# Substitutions in a minibinder against a bacterial helix-turn-helix protein

The target is a bacterial helix-turn-helix protein.

Target sequence: MTPNPVSDLGGYLKEQRQQAQLSLRQLAERSGISNPYLSQIERGLKKPSAEILQSLAKGLRISAEQLYVQAGILDEVGEAEAMIDTRVAIKSDPLLTAKQRKVLLDLYSSFLDE

Starting minibinder: SAEERIEEAYRAYLKEQEYNREMGREIVANLRAHGFSEEAVEAVRADARDEAENITRIFENKVAQILAEAQ

Predicted starting complex, target first:
């Protein structure tokens, strides 16, 4: 019997880790979490916080959004539970120059500080 | 050299396998000390076997990469 489909967070993490050719130890080290904790996450015994998911995404070199969707934190269309989406989108937009990026970030921040 | 890189990869593989075995034994010992079922122990052992296969695959891929880069 195969495990749950790829929509399973733990199974998805394991699959992404193996595709990245990382041992369990290597991903845990890169993510700053303990081996036993990562093992429990992959087995579906622990549900990681958004902060832990971000650390795992960094270690896997994939977007945190992919993990948030798998964890049920975020819709496929990226609803506003991702509190940094606007600033992340600006920072990572390949069509913006460095000058344009700074202007947009400063403007956005000013609206939030009113 | 390619030979030196392969030898280094093999030593890393042995260390990863040793770490995996030690972690599996430690978890199993802890489960048994706290009265967990043999089904829980077998799940840990199955995970350790799967990880051993993953570590082997990582090593094989590294060797293939080294040989390809040497050509």
């Amino acid at each position: 019997m195969t495990p749950n489909p790829v929509s399973d967070l733990g199974g998805y993490l394991k699959e992404q880790r193996q595709q990245a050719q990382l041992s369990l130890r290597q991903l845990a080290e890169r993510s700053g979490i303990s081996n036993p904790y990562l093992s429990q996450i992959e087995r579906g015994l622990k549900k990681p916080s958004a902060e832990i998911l971000q650390s795992l995404a960094k270690g896997l070199r994939i977007s945190a959004e992919q993990l948030y969707v798998q964890a049920g934190i975020l819709d496929e269309v990226g609803e506003a539970e991702a509190m940094i989406d606007t600033r992340v989108a600006i920072k990572s937009d390949p069509l913006l120059t460095a000058k344009q990026r700074k202007v947009l970030l400063d403007l956005y921040s000013s609206f939030l500080d009113e | 050299s390619a030979e030196e890189r392969i030898e280094e990869a093999y030593r890393a593989y042995l260390k990863e396998q040793e770490y995996n075995r030690e972690m599996g034994r430690e978890i199993v010992a802890n489960l048994r000390a706290h009265g967990f079922s043999e089904e829980a122990v077998e799940a840990v052992r199955a995970d350790a076997r799967d990880e051993a296969e993953n570590i082997t695959r990582i090593f094989e891929n590294k060797v293939a990469q080294i040989l390809a880069e040497a050509q």

Every structure and binding outcome here comes from prediction, and none has been measured.

## I27V+V44T+N54H+I58M

I27V+V44T+N54H+I58M ranks higher than the starting design and becomes the parent. The hydroxyl-bearing T44 makes a hydrogen bond to target R43, which valine only grazed, and V27 just reaches target S39. H54 keeps asparagine's packing against target Q18 and its hydrogen bond to the backbone of target L22, while M58 covers target Q21, L22 and S23 as isoleucine did. Binder N61 loses its packing against target Q21. The new hydrogen bond may contribute, but the four effects cannot be separated.

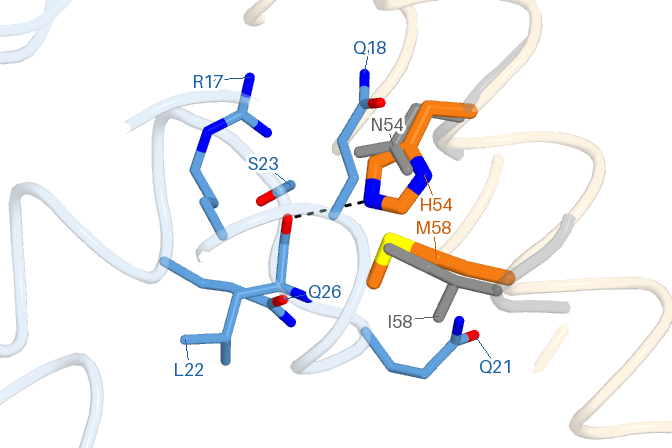
I58M and N54H near target Q18, Q21, L22 and S23, with old side chains gray, new ones orange and target residues blue. Each close-up shows one of several predicted models, with close polar atoms joined by dashes; the description keeps to bonds found in a majority of the models.

## E16K+E26D+A40K+E51F

E16K+E26D+A40K+E51F ranks far lower than the parent and cannot be placed reliably on the target. In the parent, E16 forms a salt bridge with target R25 and a hydrogen bond to target S23, while E51 pairs with target R17 and bonds to the backbone of target L24. Reversing one charge and removing the other probably matters most, since binder positions 26 and 40 make little or no contact.

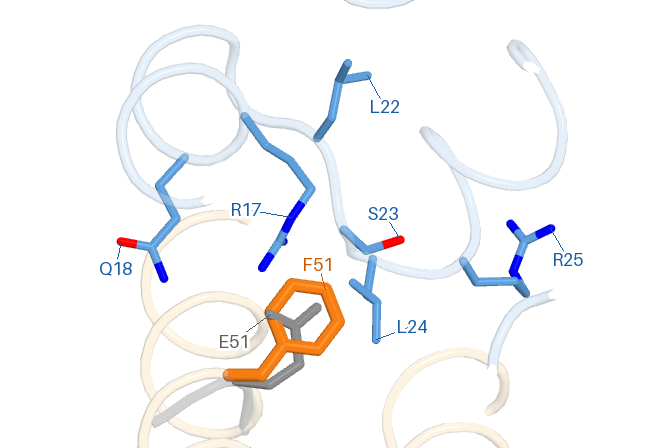
E51F overlaid on the parent's pose, near target R17, S23 and L24.

## L31N+A43V+D47F+E51D

L31N+A43V+D47F+E51D is predicted to be very harmful, leaving no dependable pose. Binder L31 and A43 only brush target R43, but D47 lies against it in a salt bridge that phenylalanine cannot make. E51D keeps the charge facing target R17 on a shorter side chain, so losing the acid at 47 is the more obvious suspect.

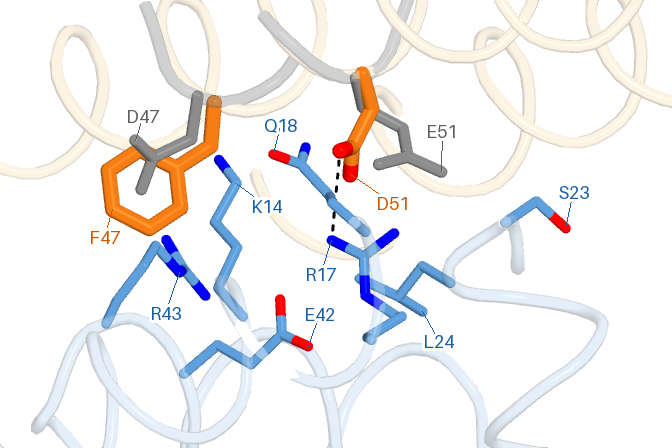
E51D and D47F with target R17, L24 and R43.

## Y13N+R25A+A43G+A48F

Y13N+R25A+A43G+A48F is predicted to be helpful, and all four substitutions are carried forward. Where A48 had no lasting contact, the phenylalanine ring reaches target L24 and S39, and binder E16 now also packs against target S23. Binder positions 13 and 25 stay off the interface, and G43 skims target R43 as alanine did. Covering the target's leucine with a hydrophobic ring is a plausible source of the gain, although A48F is not tested alone.

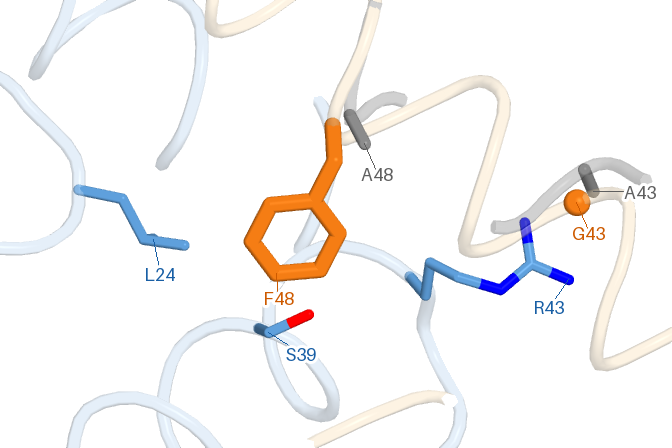
A48F and A43G beside target L24, S39 and R43.

## Y19A+G43A+D47E+E51W

With Y19A+G43A+D47E+E51W, the design ranks far lower and its placement becomes uncertain. Y19A removes the ring lying against target R25, and E51W puts a bulky, neutral indole where a carboxylate met target R17 and the L24 backbone. These look more disruptive than restoring alanine at 43 or lengthening the acid that faces target R43.

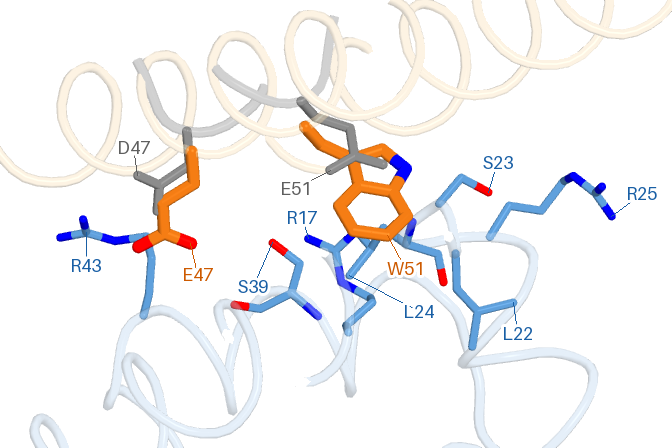
E51W and D47E superimposed on the parent's pose, with target R17, L24 and R43.

## E16W+D47E+E51F+M58L

E16W+D47E+E51F+M58L also ranks far lower, with no convincing complex. Aromatic rings replace the glutamates paired with target R25 and R17, so neither salt bridge is possible. That likely outweighs the conservative changes at 47, opposite target R43, and at 58, over target Q21 to S23.

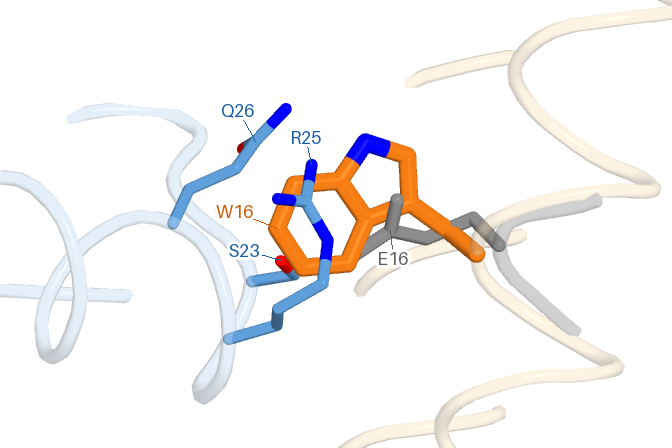
E16W laid onto the parent's pose, beside target S23, R25 and Q26.

## A33R

A33R is predicted to be harmless but brings no gain, so the parent stays. Neither alanine nor arginine at this position in binder helix 1 holds a contact with the target, which presumably explains why so large a change is tolerated.

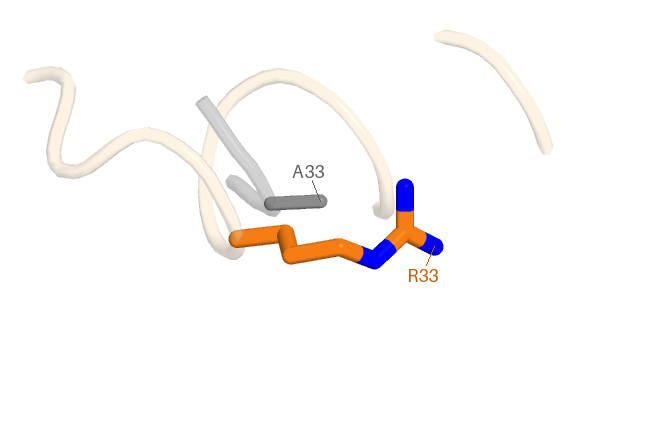
A33R, with no target residue close enough to draw.

## M23N

M23N ranks about level with the parent and is not kept. Methionine rests against target N35, and asparagine preserves that contact while adding a hydrogen bond through its amide. Binder E16 meanwhile stops packing against target S23. The new bond may do little more than replace those the amides would make with water.

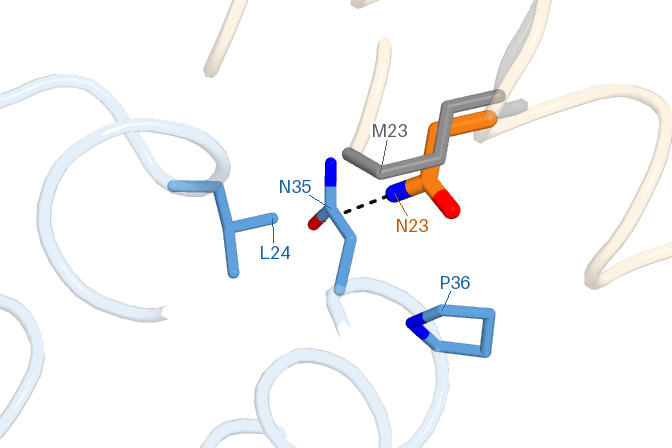
M23N near target L24, N35 and P36.

## E51D

On its own, E51D is predicted to be harmless, and the parent is unchanged. Aspartate retains the salt bridge to target R17 and the hydrogen bond to the backbone of target L24. Binder positions 48 and 51 stop packing against that leucine, while binder E16, M23 and V27 gain packing against target Q26, R25 and S39, respectively. The carboxylate seems to matter more than its reach, so E51D alone is unlikely to explain the drop with L31N+A43V+D47F+E51D.

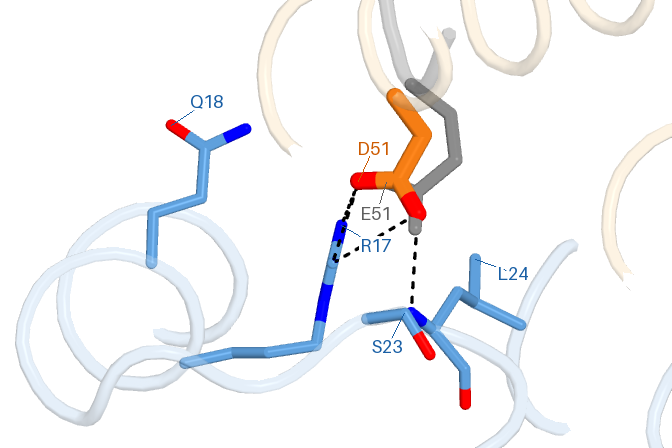
E51D with target R17, Q18, S23 and L24.

## M23N+G43W+D47Q+N61Y

M23N+G43W+D47Q+N61Y ranks far lower, although the model still docks. N23 again bonds to target N35, and W43 leans on target R43. Q47 makes hydrogen bonds to target S39 and R43 but gives up the salt bridge, and Y61 touches target Q21 without asparagine's hydrogen bond. Packing of F48 against target L24 and of E16 against target S23 also goes. The added contacts apparently do not repay these losses, and M23N, neutral alone, is the least likely cause.

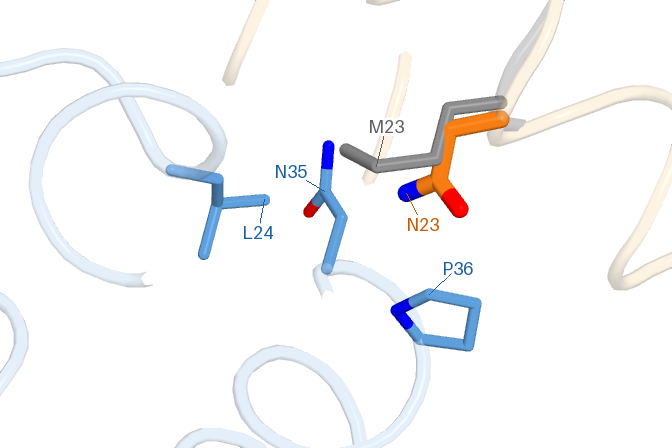
M23N alongside target L24, N35 and P36.

## Y19L

Y19L ranks far higher and becomes the new parent. Leucine lies against target R25 just as tyrosine did, and the gains appear among its neighbours in helix 1: E16 now packs against target Q26, M23 reaches target R25, and E26 forms a hydrogen bond to target N35. The smaller side chain may let this helix seat more closely. The improvement comes despite losing the salt bridge between binder D50 and target K14.

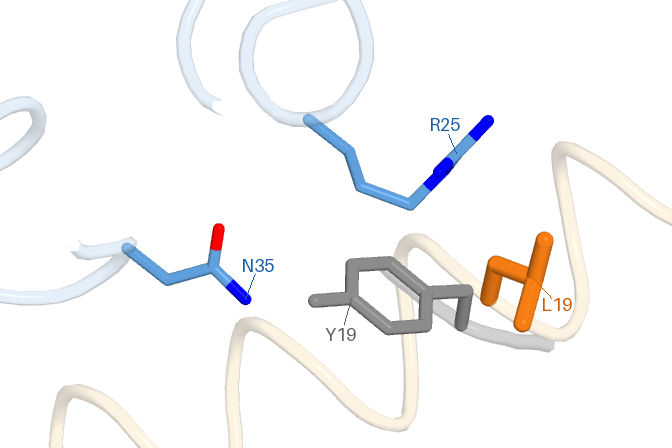
Y19L next to target R25 and N35.

## G43W+E51M+I55H+N61Y

G43W+E51M+I55H+N61Y is predicted to be strongly harmful, and no reliable pose emerges. Methionine has roughly the length of E51 but no charge to offer target R17. The other substitutions alter G43, whose backbone now bonds to target R43, I55, which sits against target S23, and N61, which bonds to target Q21. Any of them could add to the damage.

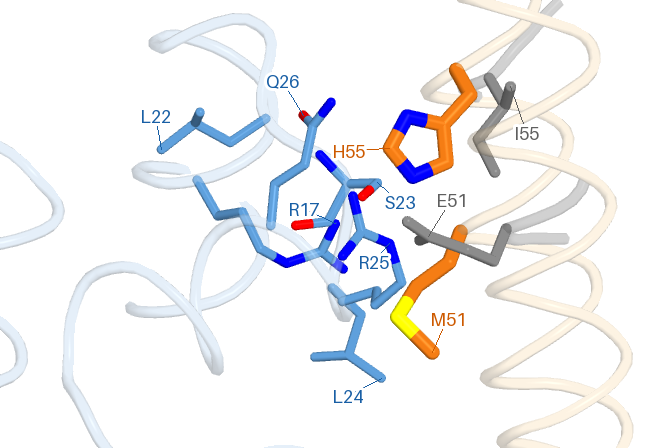
E51M and I55H overlaid on the parent's pose, near target R17, S23 and L24.

## E26G+D47H+D50V+E51A

E26G+D47H+D50V+E51A ranks far below the parent, without a well-defined complex. Four acids disappear together. D50 has no stable partner in this parent, but E26 bonds to target N35, and D47 and E51 pair with target R43 and R17. Losing both salt bridges is the likeliest explanation.

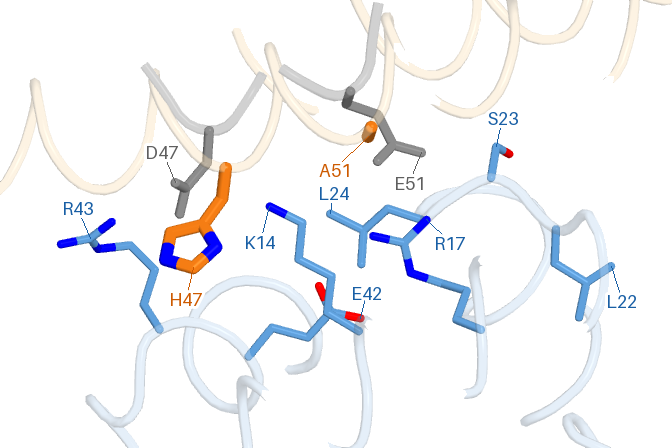
E51A and D47H placed on the parent's pose, with target R17, L24 and R43.

## E8R+A29E+F48I+N61R

Prediction marks E8R+A29E+F48I+N61R as very harmful, though a pose survives. Binder positions 8 and 29 remain out of contact. I48 fails to reach target L24 as phenylalanine did, and R61 lies against target Q21 without the former hydrogen bond. Helix 1 also loses some packing against target S23, R25 and Q26, and regaining the salt bridge from D50 to target K14 does not compensate. Keeping the interface acids is evidently not enough.

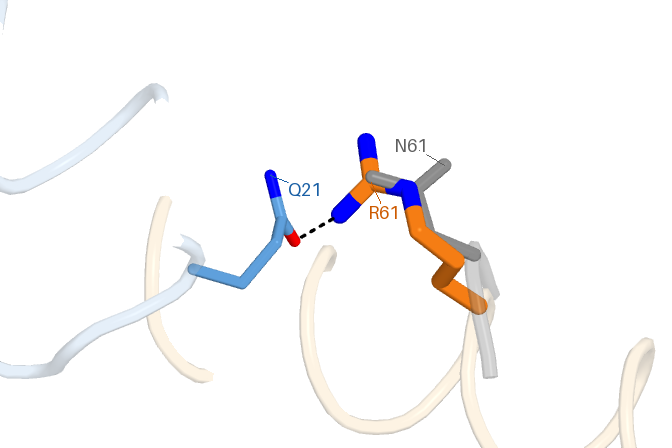
N61R beside target Q21.

## E16F+L19Y+E26M+H54I

E16F+L19Y+E26M+H54I ranks far lower and has no trustworthy placement. It undoes the favourable Y19L and removes the carboxylates that engage target S23, R25 and N35. It also puts a branched aliphatic residue where H54 bonded to the backbone of target L22. Earlier parents dock with Y19, so the reversal alone probably does not account for the lost pose.

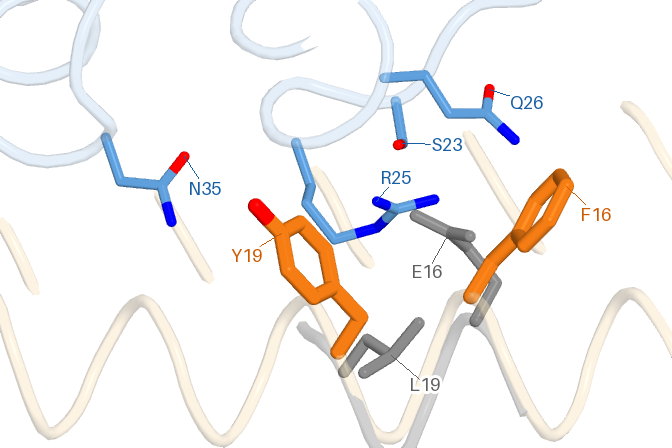
E16F and L19Y superimposed on the parent's pose, near target S23, R25, Q26 and N35.

## L19W+V27H+H54Q+I55Q

L19W+V27H+H54Q+I55Q is predicted to be severely harmful, with the docking left unresolved. Larger rings replace L19, against target R25, and V27, against target N35, P36 and S39, and may crowd helix 1. In helix 2, glutamines replace the residues that meet target Q18, L22 and S23. The contacts do not show which pair costs more.

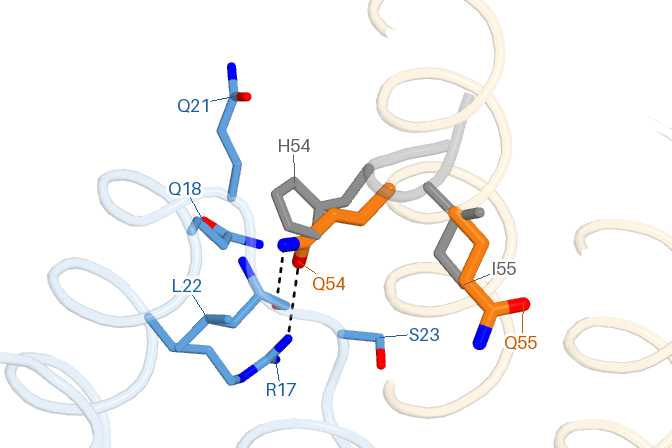
H54Q and I55Q laid onto the parent's pose, with target Q18, L22 and S23.

## E51D

Made in the parent carrying L19, E51D again ranks about the same and is not adopted. Aspartate keeps the salt bridge to target R17, the bond to the backbone of target L24 and, this time, the packing against that leucine. Binder D50 regains target K14, while M58 loses target S23. Either acid appears to serve.

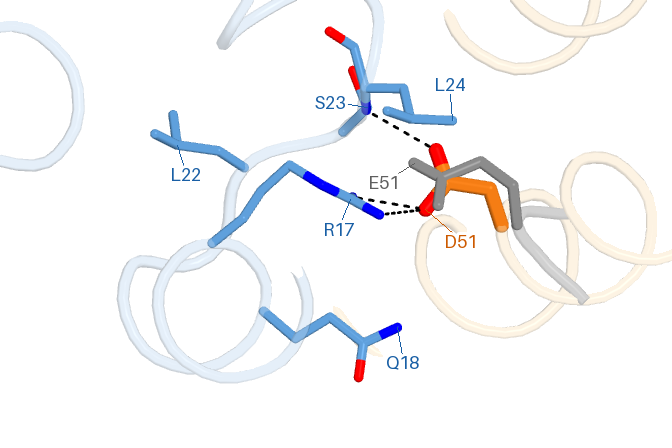
E51D among target R17, L22, S23 and L24.

## E16D+L19Y+E26N+G43Q

E16D+L19Y+E26N+G43Q ranks far lower, and the binder finds no assured position. Tyrosine returns at 19, the acid serving target S23 and R25 is shortened, and the partner of target N35 loses its charge. Glutamine also adds bulk where the G43 backbone meets target R43. Aspartate may be too short at 16, but this design does not isolate that effect.

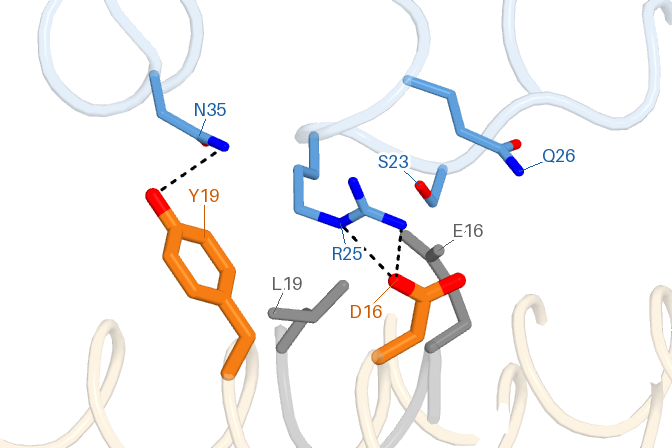
E16D and L19Y overlaid on the parent's pose, beside target S23, R25, Q26 and N35.

## Y13N+Y19L+R25A+I27V+A43G+V44T+A48F+N54H+I58M

The best design overall is the parent established by Y19L. It carries these nine substitutions, ranks far higher than the start and has a confidently predicted interface.

Final sequence: SAEERIEEAYRANLKEQELNREMGAEVVANLRAHGFSEEAVEGTRADFRDEAEHITRMFENKVAQILAEAQ

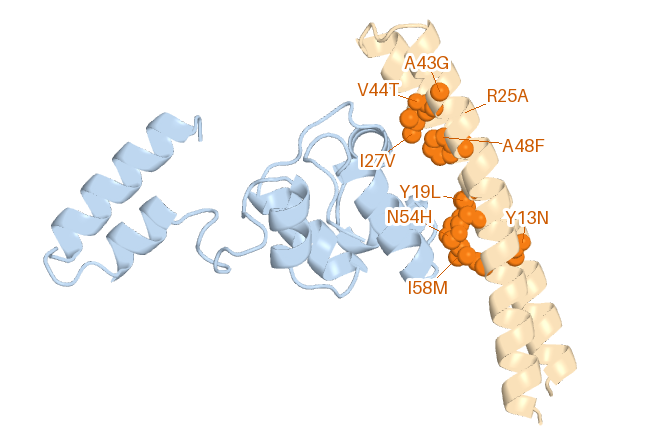
The whole final complex, with the target pale blue, the binder pale orange and side chains that differ from the start as orange spheres.

The predictions favor a binder that meets three target arginines with acids: E16 for R25, D47 for R43, and glutamate or aspartate at 51 for R17 and the backbone of target L24. Around these they favor well-fitted hydrophobic side chains. Leucine rather than tyrosine at 19, against target R25, is the one gain traced to a single substitution. F48 against target L24 is supported only by combined changes, as are V27 against target N35, P36 and S39, and I55 and M58 along target Q21 to S23.

Hydrogen bonds complete the modelled interface, from E26 to target N35, the G43 backbone to target R43, H54 to the backbone of target L22, and N61 to target Q21. Binder position 23 accepts methionine or asparagine, position 33 tolerates arginine, and the D50 salt bridge appears dispensable.

The main thing to avoid is losing the negative charge at 16, 47 or 51: every design that does so ranks far lower, though always with other substitutions present. Aromatic rings at 19, bulky side chains at 43 and large replacements for N61 also look unfavourable, the last two on the evidence of combined changes only.